The target is archease from an unclassified member of Candidatus Altiarchaeales, possibly a single domain of the protein. Its sequence is: MQTIGMDFQYLDHTADLEFIAYGKSLGECFENAGHALFSAILGAGKEEIMEMGGKEVKEIELKAPELEILLHDWLAELLFLFDVDRMAFTYFTVEISGNGEYTLTASANYEPFDPDRHRIQTEVKAVTYHNMEIKQEGGLYTARVVCDI

The site spans helical, strand and loop surfaces, and a 93-residue minibinder is modelled against it, starting from: RIERDPENNLELEVKDDKITSFSLDVDGNKRVLKIKAKDVDDVAKVILQLNENGRTKKVAVPPEERDGDEFSLPFEAKEGSPLIGRVGIQKKQ

Computed backbone of the complex, before any changes:
């Protein structure tokens, strides 16, 4: 059994979408949280989604006083851009820094959602703060997220 | 573009030029954001993302719930709370 190199995992839930994302850095953990969200939305694995390419890039900058707020805002931004601008995100590059306030800067690659190429397997209504937790143990960051579906 | 309603402590980013105006009806903690838009036959949903004191919520309204060119987005907020929101339109595919 090996959890090293695991990017994220989904938890059993009857009414919500719940996952844990992993990373060796905060940036990587947030990248994999984005992958968990879009793998659920599009009904495809991380590698399949990354192979779609997505040549368009959305630059994102966020600030928050706490990491859980930053994580929530990160995923909520991606969801909003998907819902409103039909950006089907394929991969992310995330940098996080902090000095009294956390700053996220990201490049998020996407292609326009196209019902001939994509389907929505899970309609995510909202990213919540419910059970949200970010931990670091032994050089590994974990992020637990619950979304309403 | 950013629109403000200082009487109701609301700052609203409007994400689409089709949205021409907004107003906020207030009844205690109950709120209805009303937005008017042009080309409404092309609208699949109107989506509001709202932050109240660090907590984000989302309201989505499909076109069958509109009255003419006006969409009503109900939500709850505490009186006097600063509200930061974004509103956008999802186009029909």
């Amino acid at each position: 059994m090996q959890t090293i190199g695991m990017d994220f995992q989904y938890l059993d839930h009857t009414a919500d979408l719940e996952f844990i994302a992993y990373g060796k850095s905060l940036g990587e953990c947030f990248e994999n949280a984005g992958h968990a969200l879009f793998s659920a939305i599009l009904g495809a694995g991380k590698e399949e989604i990354m192979e779609m390419g997505g040549k368009e890039v959305k630059e994102i900058e966020l600030k928050a006083p706490e990491l859980e707020i930053l994580l929530h805002d990160w995923l909520a931004e991606l969801l909003f851009l998907f819902d409103v601008d039909r950006m089907a995100f394929t991969y992310f590059t995330v940098e996080i820094s902090g000095n009294g306030e956390y700053t996220l800067t990201a490049s998020a690659n996407y292609e326009p959602f196209d019902p001939d190429r994509h389907r929505i397997q899970t309609e995510v209504k909202a990213v919540t703060y419910h059970n949200m937790e970010i931990k670091q143990e032994g050089g590994l960051y974990t992020a637990r997220v619950v979304c309403d579906i | 573009r950013i629109e403000r309603d200082p009487e109701n402590n609301l700052e609203l980013e409007v994400k689409d030029d089709k949205i021409t105006s907004f107003s906020l009806d207030v009844d205690g903690n109950k709120r209805v954001l009303k937005i008017k838009a042009k080309d409404v036959d092309d609208v699949a949903k109107v989506i509001l993302q709202l932050n109240e004191n660090g907590r984000t919520k989302k309201v989505a309204v499909p076109p069958e719930e509109r009255d003419g060119d006006e969409f009503s987005l109900p939500f709850e907020a505490k009186e006097g709370s600063p509200l930061i929101g974004r509103v956008g339109i999802q186009k029909k595919q």

The target's helical surface offers the aromatic Phe80 and nonpolar Val84 alongside the acidic Glu77 and Asp83, while residues 124 to 129 offer backbone for hydrogen bonds. In the starting binder, Lys15, Ile47, Gln49 and Arg86 gather around target Phe80, and binder Lys58 pairs with target Asp83. Replacements always refer to the binder. Every structure and effect described here comes from computational prediction rather than measurement.

Would you keep or drop a candidate with Asp39→Asn, Arg86→Asn and Gln90→Tyr? Drop it; predicted binding suffers greatly. It cannot be placed reliably on the target. Binder Arg86 normally forms a salt bridge with target Glu77, and Gln90 a hydrogen bond to the backbone of target Asp83. Losing these plausibly matters more than changing loop residue 39, which has no stable contact.

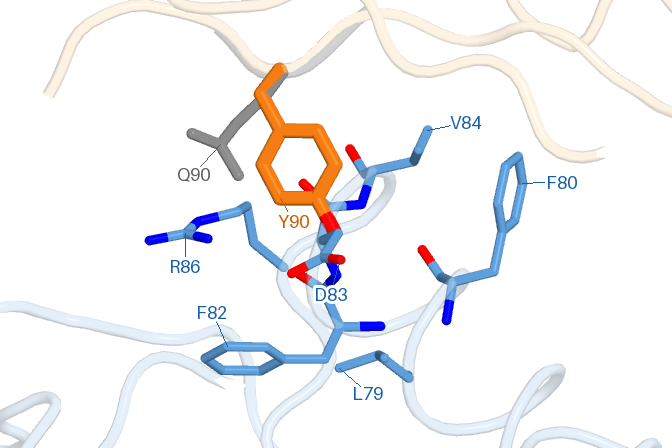
Gln90→Tyr is overlaid on the earlier pose near target Asp83, Val84 and Arg86, with the old side chain gray, the new one orange and target residues blue. Dashes in these pictures mark polar contacts in a single prediction; the text follows the consensus of the predictions, so the two can differ.

Would Lys15→Arg, Lys57→Gln and Arg86→Lys be a gain or a loss for binding? A large predicted gain, and this becomes the current lead. Loop residue 15 switches its salt bridge from target Asp85 to Glu77, which binder Lys86 also engages from its strand, and both lie against target Phe80. Binder Gln57 only grazes target Ala126. Binder Thr56 gains a hydrogen bond to the backbone of target Val127, while Lys58 moves its own from target Lys125 to Val124. Two positive charges converging on one acid may seat the binder better, though no single replacement can take the credit.

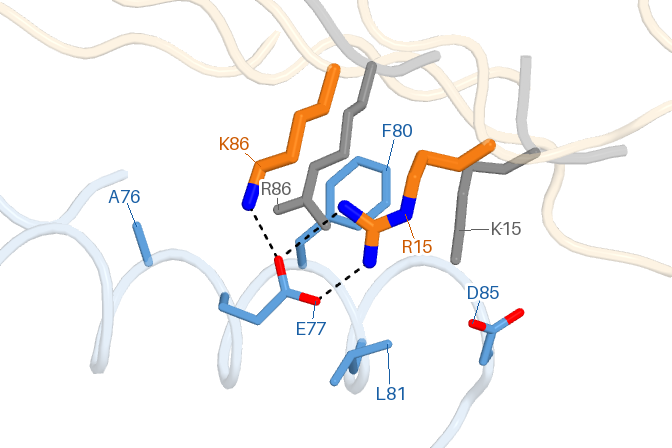
Lys15→Arg and Arg86→Lys are shown with target Glu77, Phe80 and Asp85.

What is the expected affinity change for Arg15→Lys, Gln49→Asn and Lys58→Pro? A large decrease. Binder residue 15 returns to target Asp85, and the shorter Asn49 loses glutamine's hydrogen bond to the backbone of target Ala76. Proline cannot replace lysine's salt bridge to target Asp83 and generally fits strands poorly. The binder shifts, losing its bond to target Val127.

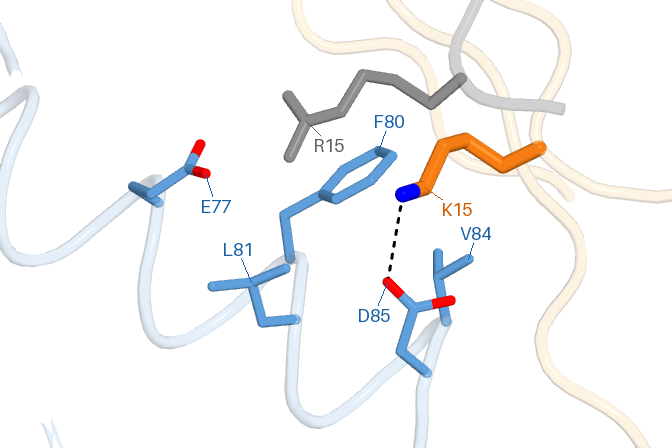
Arg15→Lys is shown with target Glu77, Phe80 and Asp85.

Can you tell whether binding gets worse or better with Ile47→Val, Gln49→Tyr and Val87→Phe? Much worse, the prediction says. Among these strand positions, the smaller Val47 keeps target Val84 but loses Asp83, Tyr49 bonds to target Asp83 instead of Ala76, and residue 87 still only brushes target Phe80. Binder Lys58 loses its bond to target Val124, so the tyrosine may be disturbing its neighbours.

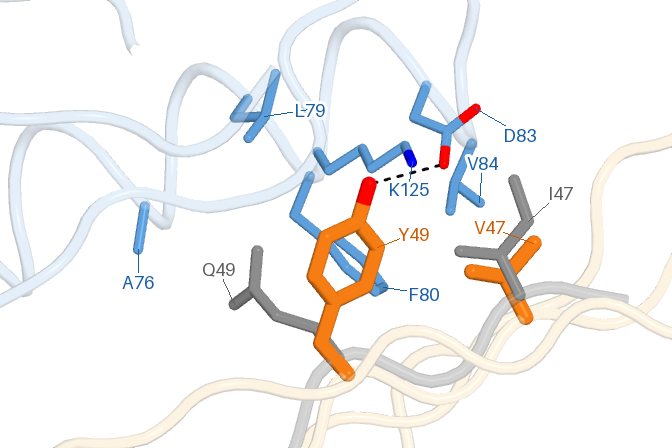
Gln49→Tyr and Ile47→Val appear beside target Ala76, Phe80, Asp83 and Val84.

Where does a candidate with Lys45→Met, Asp67→Lys and Gln90→Arg land relative to the current lead? Above it in predicted binding, so all three carry forward. Positions 45 and 67 have no lasting target contact before or after. Like glutamine, strand residue Arg90 bonds to the backbone of target Asp83 and rests against target Val84 and Arg86, but it brings a like charge near that arginine. The contacts do not explain the gain.

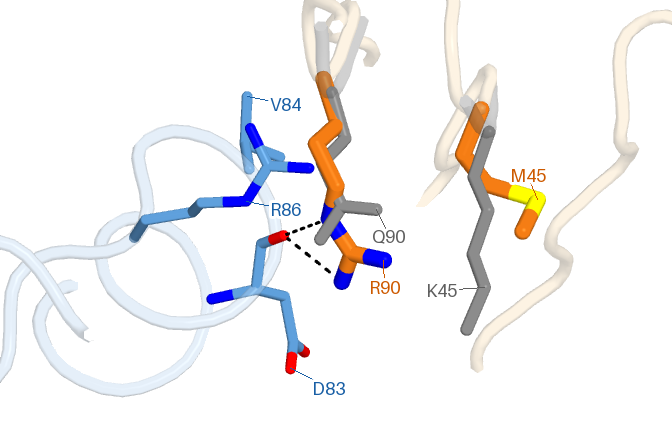
Gln90→Arg and Lys45→Met are shown with target Asp83, Val84 and Arg86.

Would you keep or drop Gly54→Leu, Lys86→Tyr and Val87→Asn? Drop them; modelled binding falls sharply, and no dependable pose emerges. In the current lead, binder residues 54 and 87 hardly meet the target, whereas Lys86 pairs with target Glu77. Removing that charge is one likely cause, though the loop may also need glycine's flexibility.

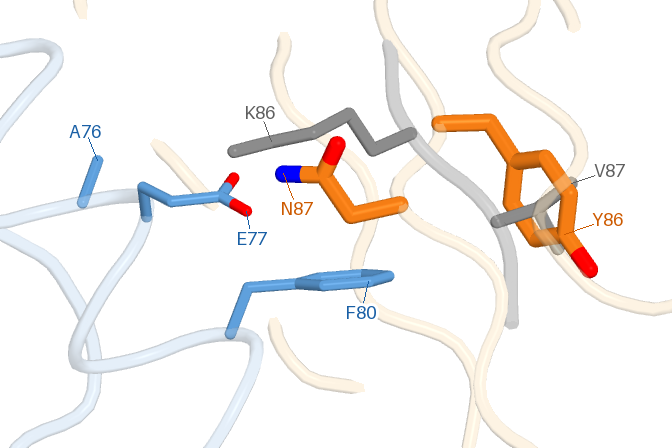
Lys86→Tyr and Val87→Asn are overlaid on the earlier pose beside target Ala76, Glu77 and Phe80.

Would Pro63→Phe, Lys86→Arg and Ile89→Val be a gain or a loss? A large computed loss. Binder Arg86 keeps lysine's contacts with target Glu77 and Phe80, loop residue 63 stays out of the interface, and strand residue 89 remains at its fringe. The contacts offer no clear reason.

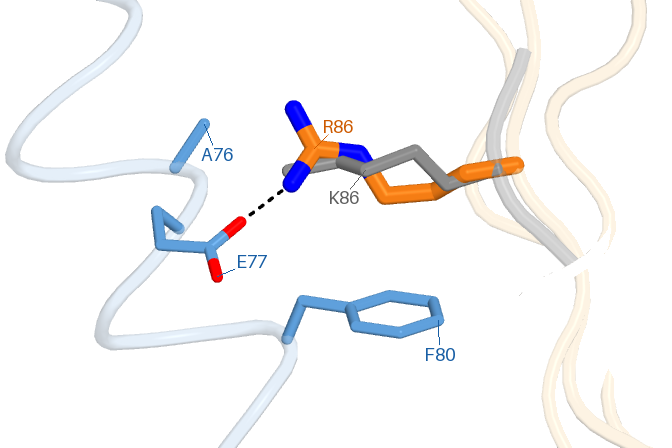
Lys86→Arg is shown with target Ala76, Glu77 and Phe80.

What affinity change is expected from Gln49→Met, Arg90→Lys and Gln93→Arg? A steep decrease. Met49 lies against target Leu79 and Phe80 but cannot donate the hydrogen bond to Ala76, and Lys90 loses the bond to the backbone of target Asp83. At the binder's tail, Arg93 trades packing against target Arg86 for a nearby like charge. Lost bonds and added repulsion may both contribute.

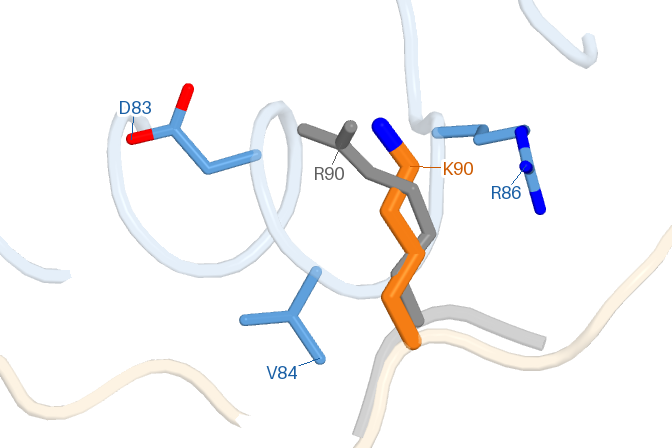
Arg90→Lys appears beside target Asp83, Val84 and Arg86.

Does binding get worse or better with Ala44→Asp, Gly88→Gln and Gln93→Leu? Far worse, by prediction, and the binder's placement becomes uncertain. In the current lead, Ala44 skims target Arg86 and Gln93 rests on it, while Gly88 sits in a strand just touching target Phe80 and Val84. There may be no room for glutamine at 88, but its effect is not isolated.

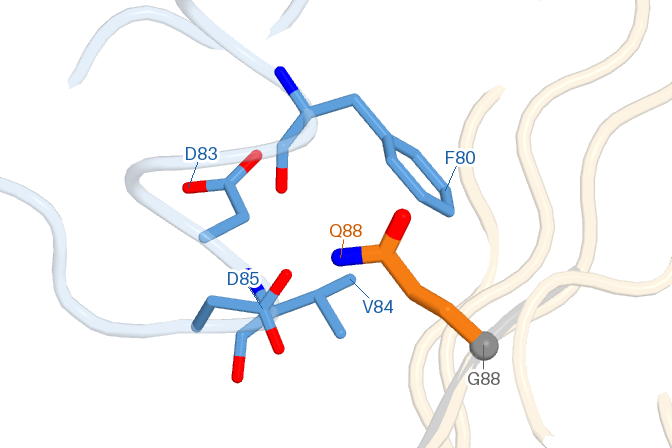
Gly88→Gln is overlaid on the earlier pose near target Phe80, Asp83 and Val84.

Where do Met45→Lys, Lys67→Asp and Lys86→Arg land relative to the current lead? Far below it in predicted binding. Positions 45 and 67 still make no stable contact, and binder Arg86 retains target Glu77 and Phe80, although Gln93 loses its packing on the target's Arg86. The contacts explain little. Two heavy losses now share Lys86→Arg, which suggests that lysine fits better here, though other replacements accompany it each time.

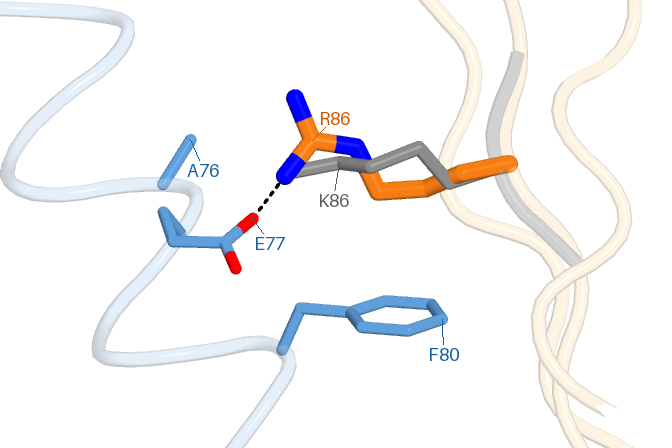
Lys86→Arg appears beside target Ala76, Glu77 and Phe80.

Would you keep or drop Lys58→Leu, Lys86→Leu and Gln93→Phe? Drop them; expected binding is much weaker, with no trustworthy pose. Leucine can mimic the nonpolar stem of lysine but lacks its charged tip, so neither strand position can form its salt bridge to target Asp83 or Glu77. That probably outweighs the change at the tail.

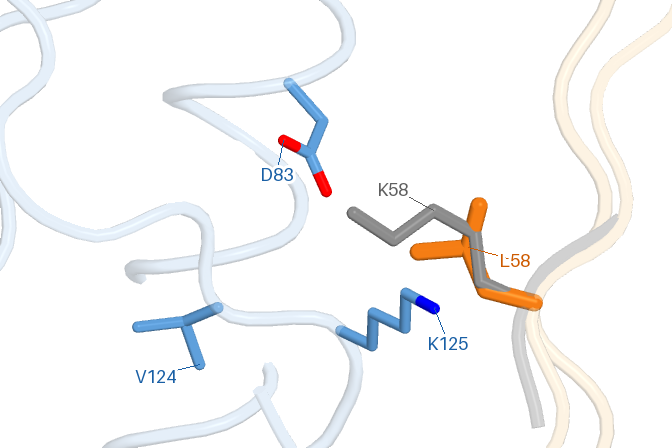
Lys58→Leu is overlaid on the earlier pose near target Asp83, Val124 and Lys125.

Would Gln49→Met, Ile89→Leu and Gln93→Asp be a gain or a loss? A predicted loss. Met49 again gives up the bond to target Ala76, Leu89 grazes target Val84 as isoleucine does, and Asp93 loses contact with target Arg86 despite its opposite charge. Extra nonpolar contact at 49 seems a poor exchange for a hydrogen bond.

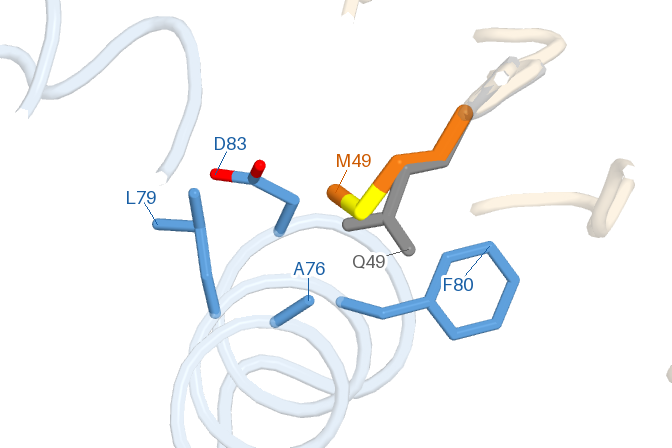
Gln49→Met is shown with target Ala76, Leu79 and Phe80.

What is the expected affinity change for Arg15→Lys, Gln49→Glu and Arg90→Tyr? A large decrease. The binder adopts a different pose, in which residues 15 and 49 leave the interface and Tyr90 merely brushes target Val84. Glutamate resembles glutamine in shape, but it cannot donate the same hydrogen bond, and this acidic surface may repel it.

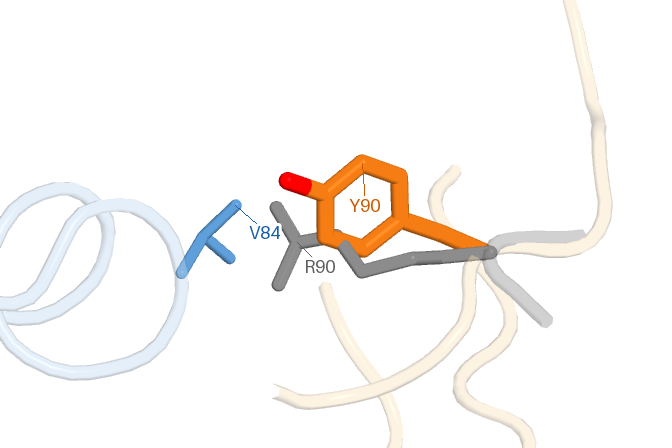
Arg90→Tyr is shown near target Val84, with the old binder overlaid on the new pose.

Can you tell whether binding gets worse or better with Ala44→Val, Lys58→Ala and Arg90→Ile? Much worse, as computed, and no reliable complex is predicted. Ala58 cannot make lysine's polar links to target Asp83 and Val124, nor can Ile90 supply arginine's hydrogen bond. These seem likelier causes than the change at peripheral position 44.

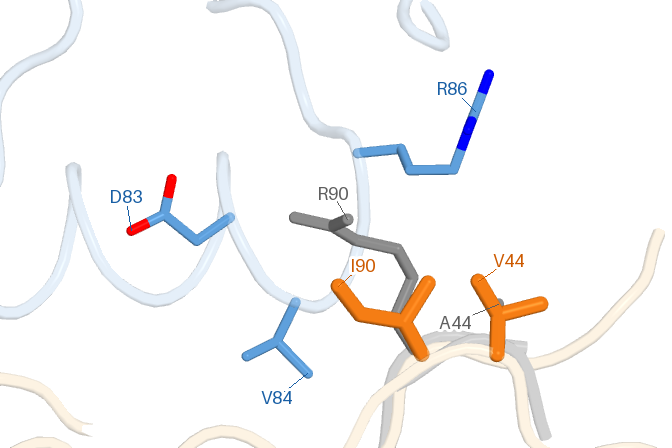
Arg90→Ile and Ala44→Val are shown with target Asp83, Val84 and Arg86.

Where do Lys18→Arg, Asn29→Asp and Glu52→Asp land relative to the current lead? About on par in predicted binding, and they are not carried forward. Loop positions 18 and 29 and strand position 52 have no steady partner on the target in either form, which probably explains the tolerance.

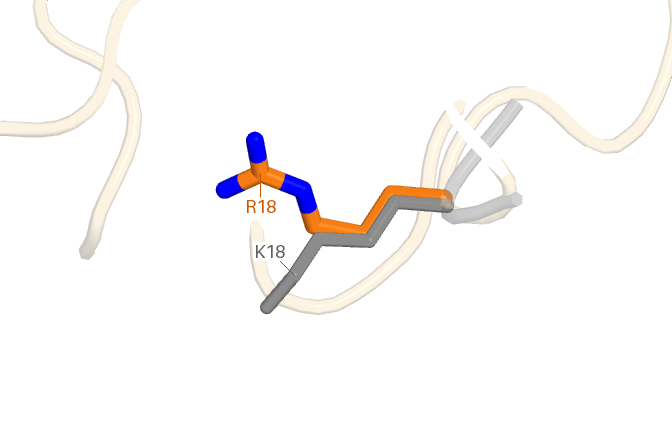
Lys18→Arg is shown with no target residue close enough to draw.

Would you keep or drop Asn51→Gln, Lys58→Tyr and Arg90→Ala? Drop them; predicted binding suffers heavily. Tyr58 hydrogen-bonds to target Asp83 but forms no salt bridge, and Ala90 touches that residue without bonding to its backbone. Strand residue 51 moves its faint contact from target His72 and Tyr129 to Asp73. As the pose shifts, binder Arg15 loses target Glu77 and Thr56 loses target Val127, suggesting that the damage spreads beyond the replaced positions.

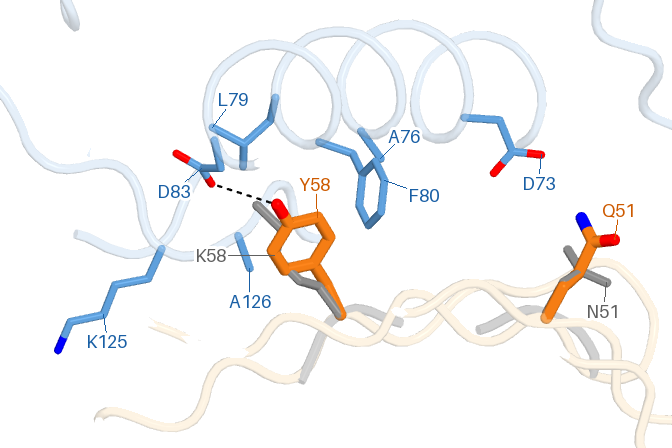
Lys58→Tyr and Asn51→Gln are shown with target Asp73, Leu79, Phe80 and Asp83, with the old binder overlaid on the new pose.

Would Asn51→Gln, Lys58→Arg and Val87→Ile be a gain or a loss? A modelled loss. Residues 51 and 87 remain marginal. Arg58 preserves the salt bridge to target Asp83, perhaps softening the loss, but bonds to the backbone of target Lys125 instead of Val124. The binder shifts, and its Arg15, Gln49 and Thr56 lose their respective bonds to target Glu77, Ala76 and Val127. Side-chain shape at 58 appears to matter alongside charge.

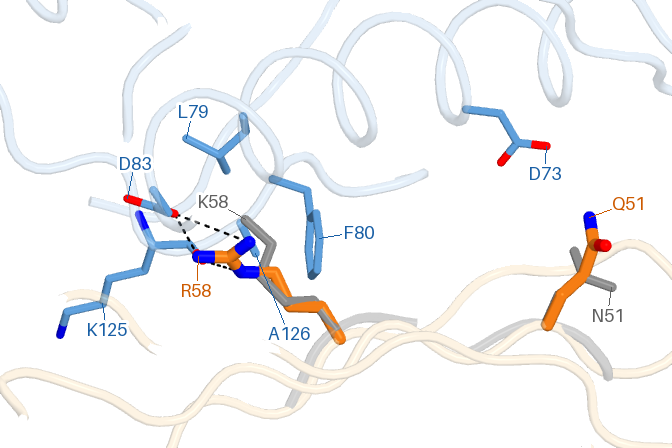
Lys58→Arg and Asn51→Gln are shown with target Asp73, Asp83 and Lys125, with the old binder overlaid on the new pose.

The best design overall carries Lys15→Arg, Lys45→Met, Lys57→Gln, Asp67→Lys, Arg86→Lys and Gln90→Arg. It has a confidently modelled interface and is predicted to bind far better than the start. Its sequence is: RIERDPENNLELEVRDDKITSFSLDVDGNKRVLKIKAKDVDDVAMVILQLNENGRTQKVAVPPEERKGDEFSLPFEAKEGSPLIGKVGIRKKQ

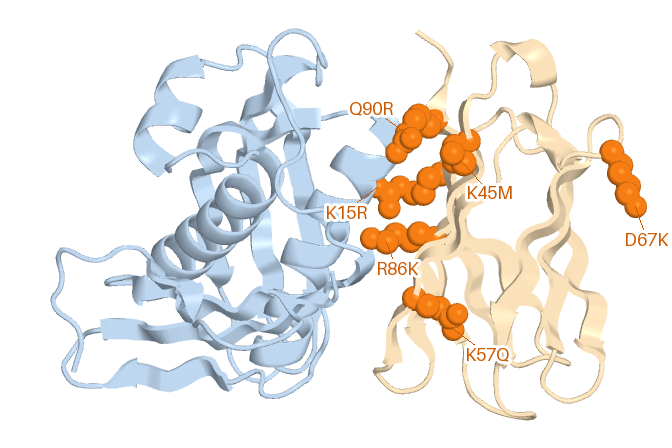
The whole final complex shows the target in pale blue and the binder in pale orange, with side chains that differ from the start as orange spheres.

Against this target, the predictions favor long, positive side chains that pair with its acids while lying along its surface. Binder Arg15 and Lys86 share target Glu77 and Phe80, and binder Lys58 links target Asp83 with the backbone of Val124. They also favor hydrogen bonds to the target's backbone, from Gln49 to target Ala76, Thr56 to target Val127 and Arg90 to target Asp83. Binder Ile47 adds nonpolar packing on target Asp83 and Val84, while Gln93 and the backbone of binder Lys91 meet target Arg86.

Because the replacements come in groups, the cautions are inferences. The predictions argue against removing the charge at binder positions 58 or 86, giving up glutamine at 49, shortening Ile47, losing the hydrogen bond at 90 or crowding Gly88. They also warn against treating lysine and arginine as interchangeable: the favored arrangement has arginine at 15 and 90, and lysine at 58 and 86.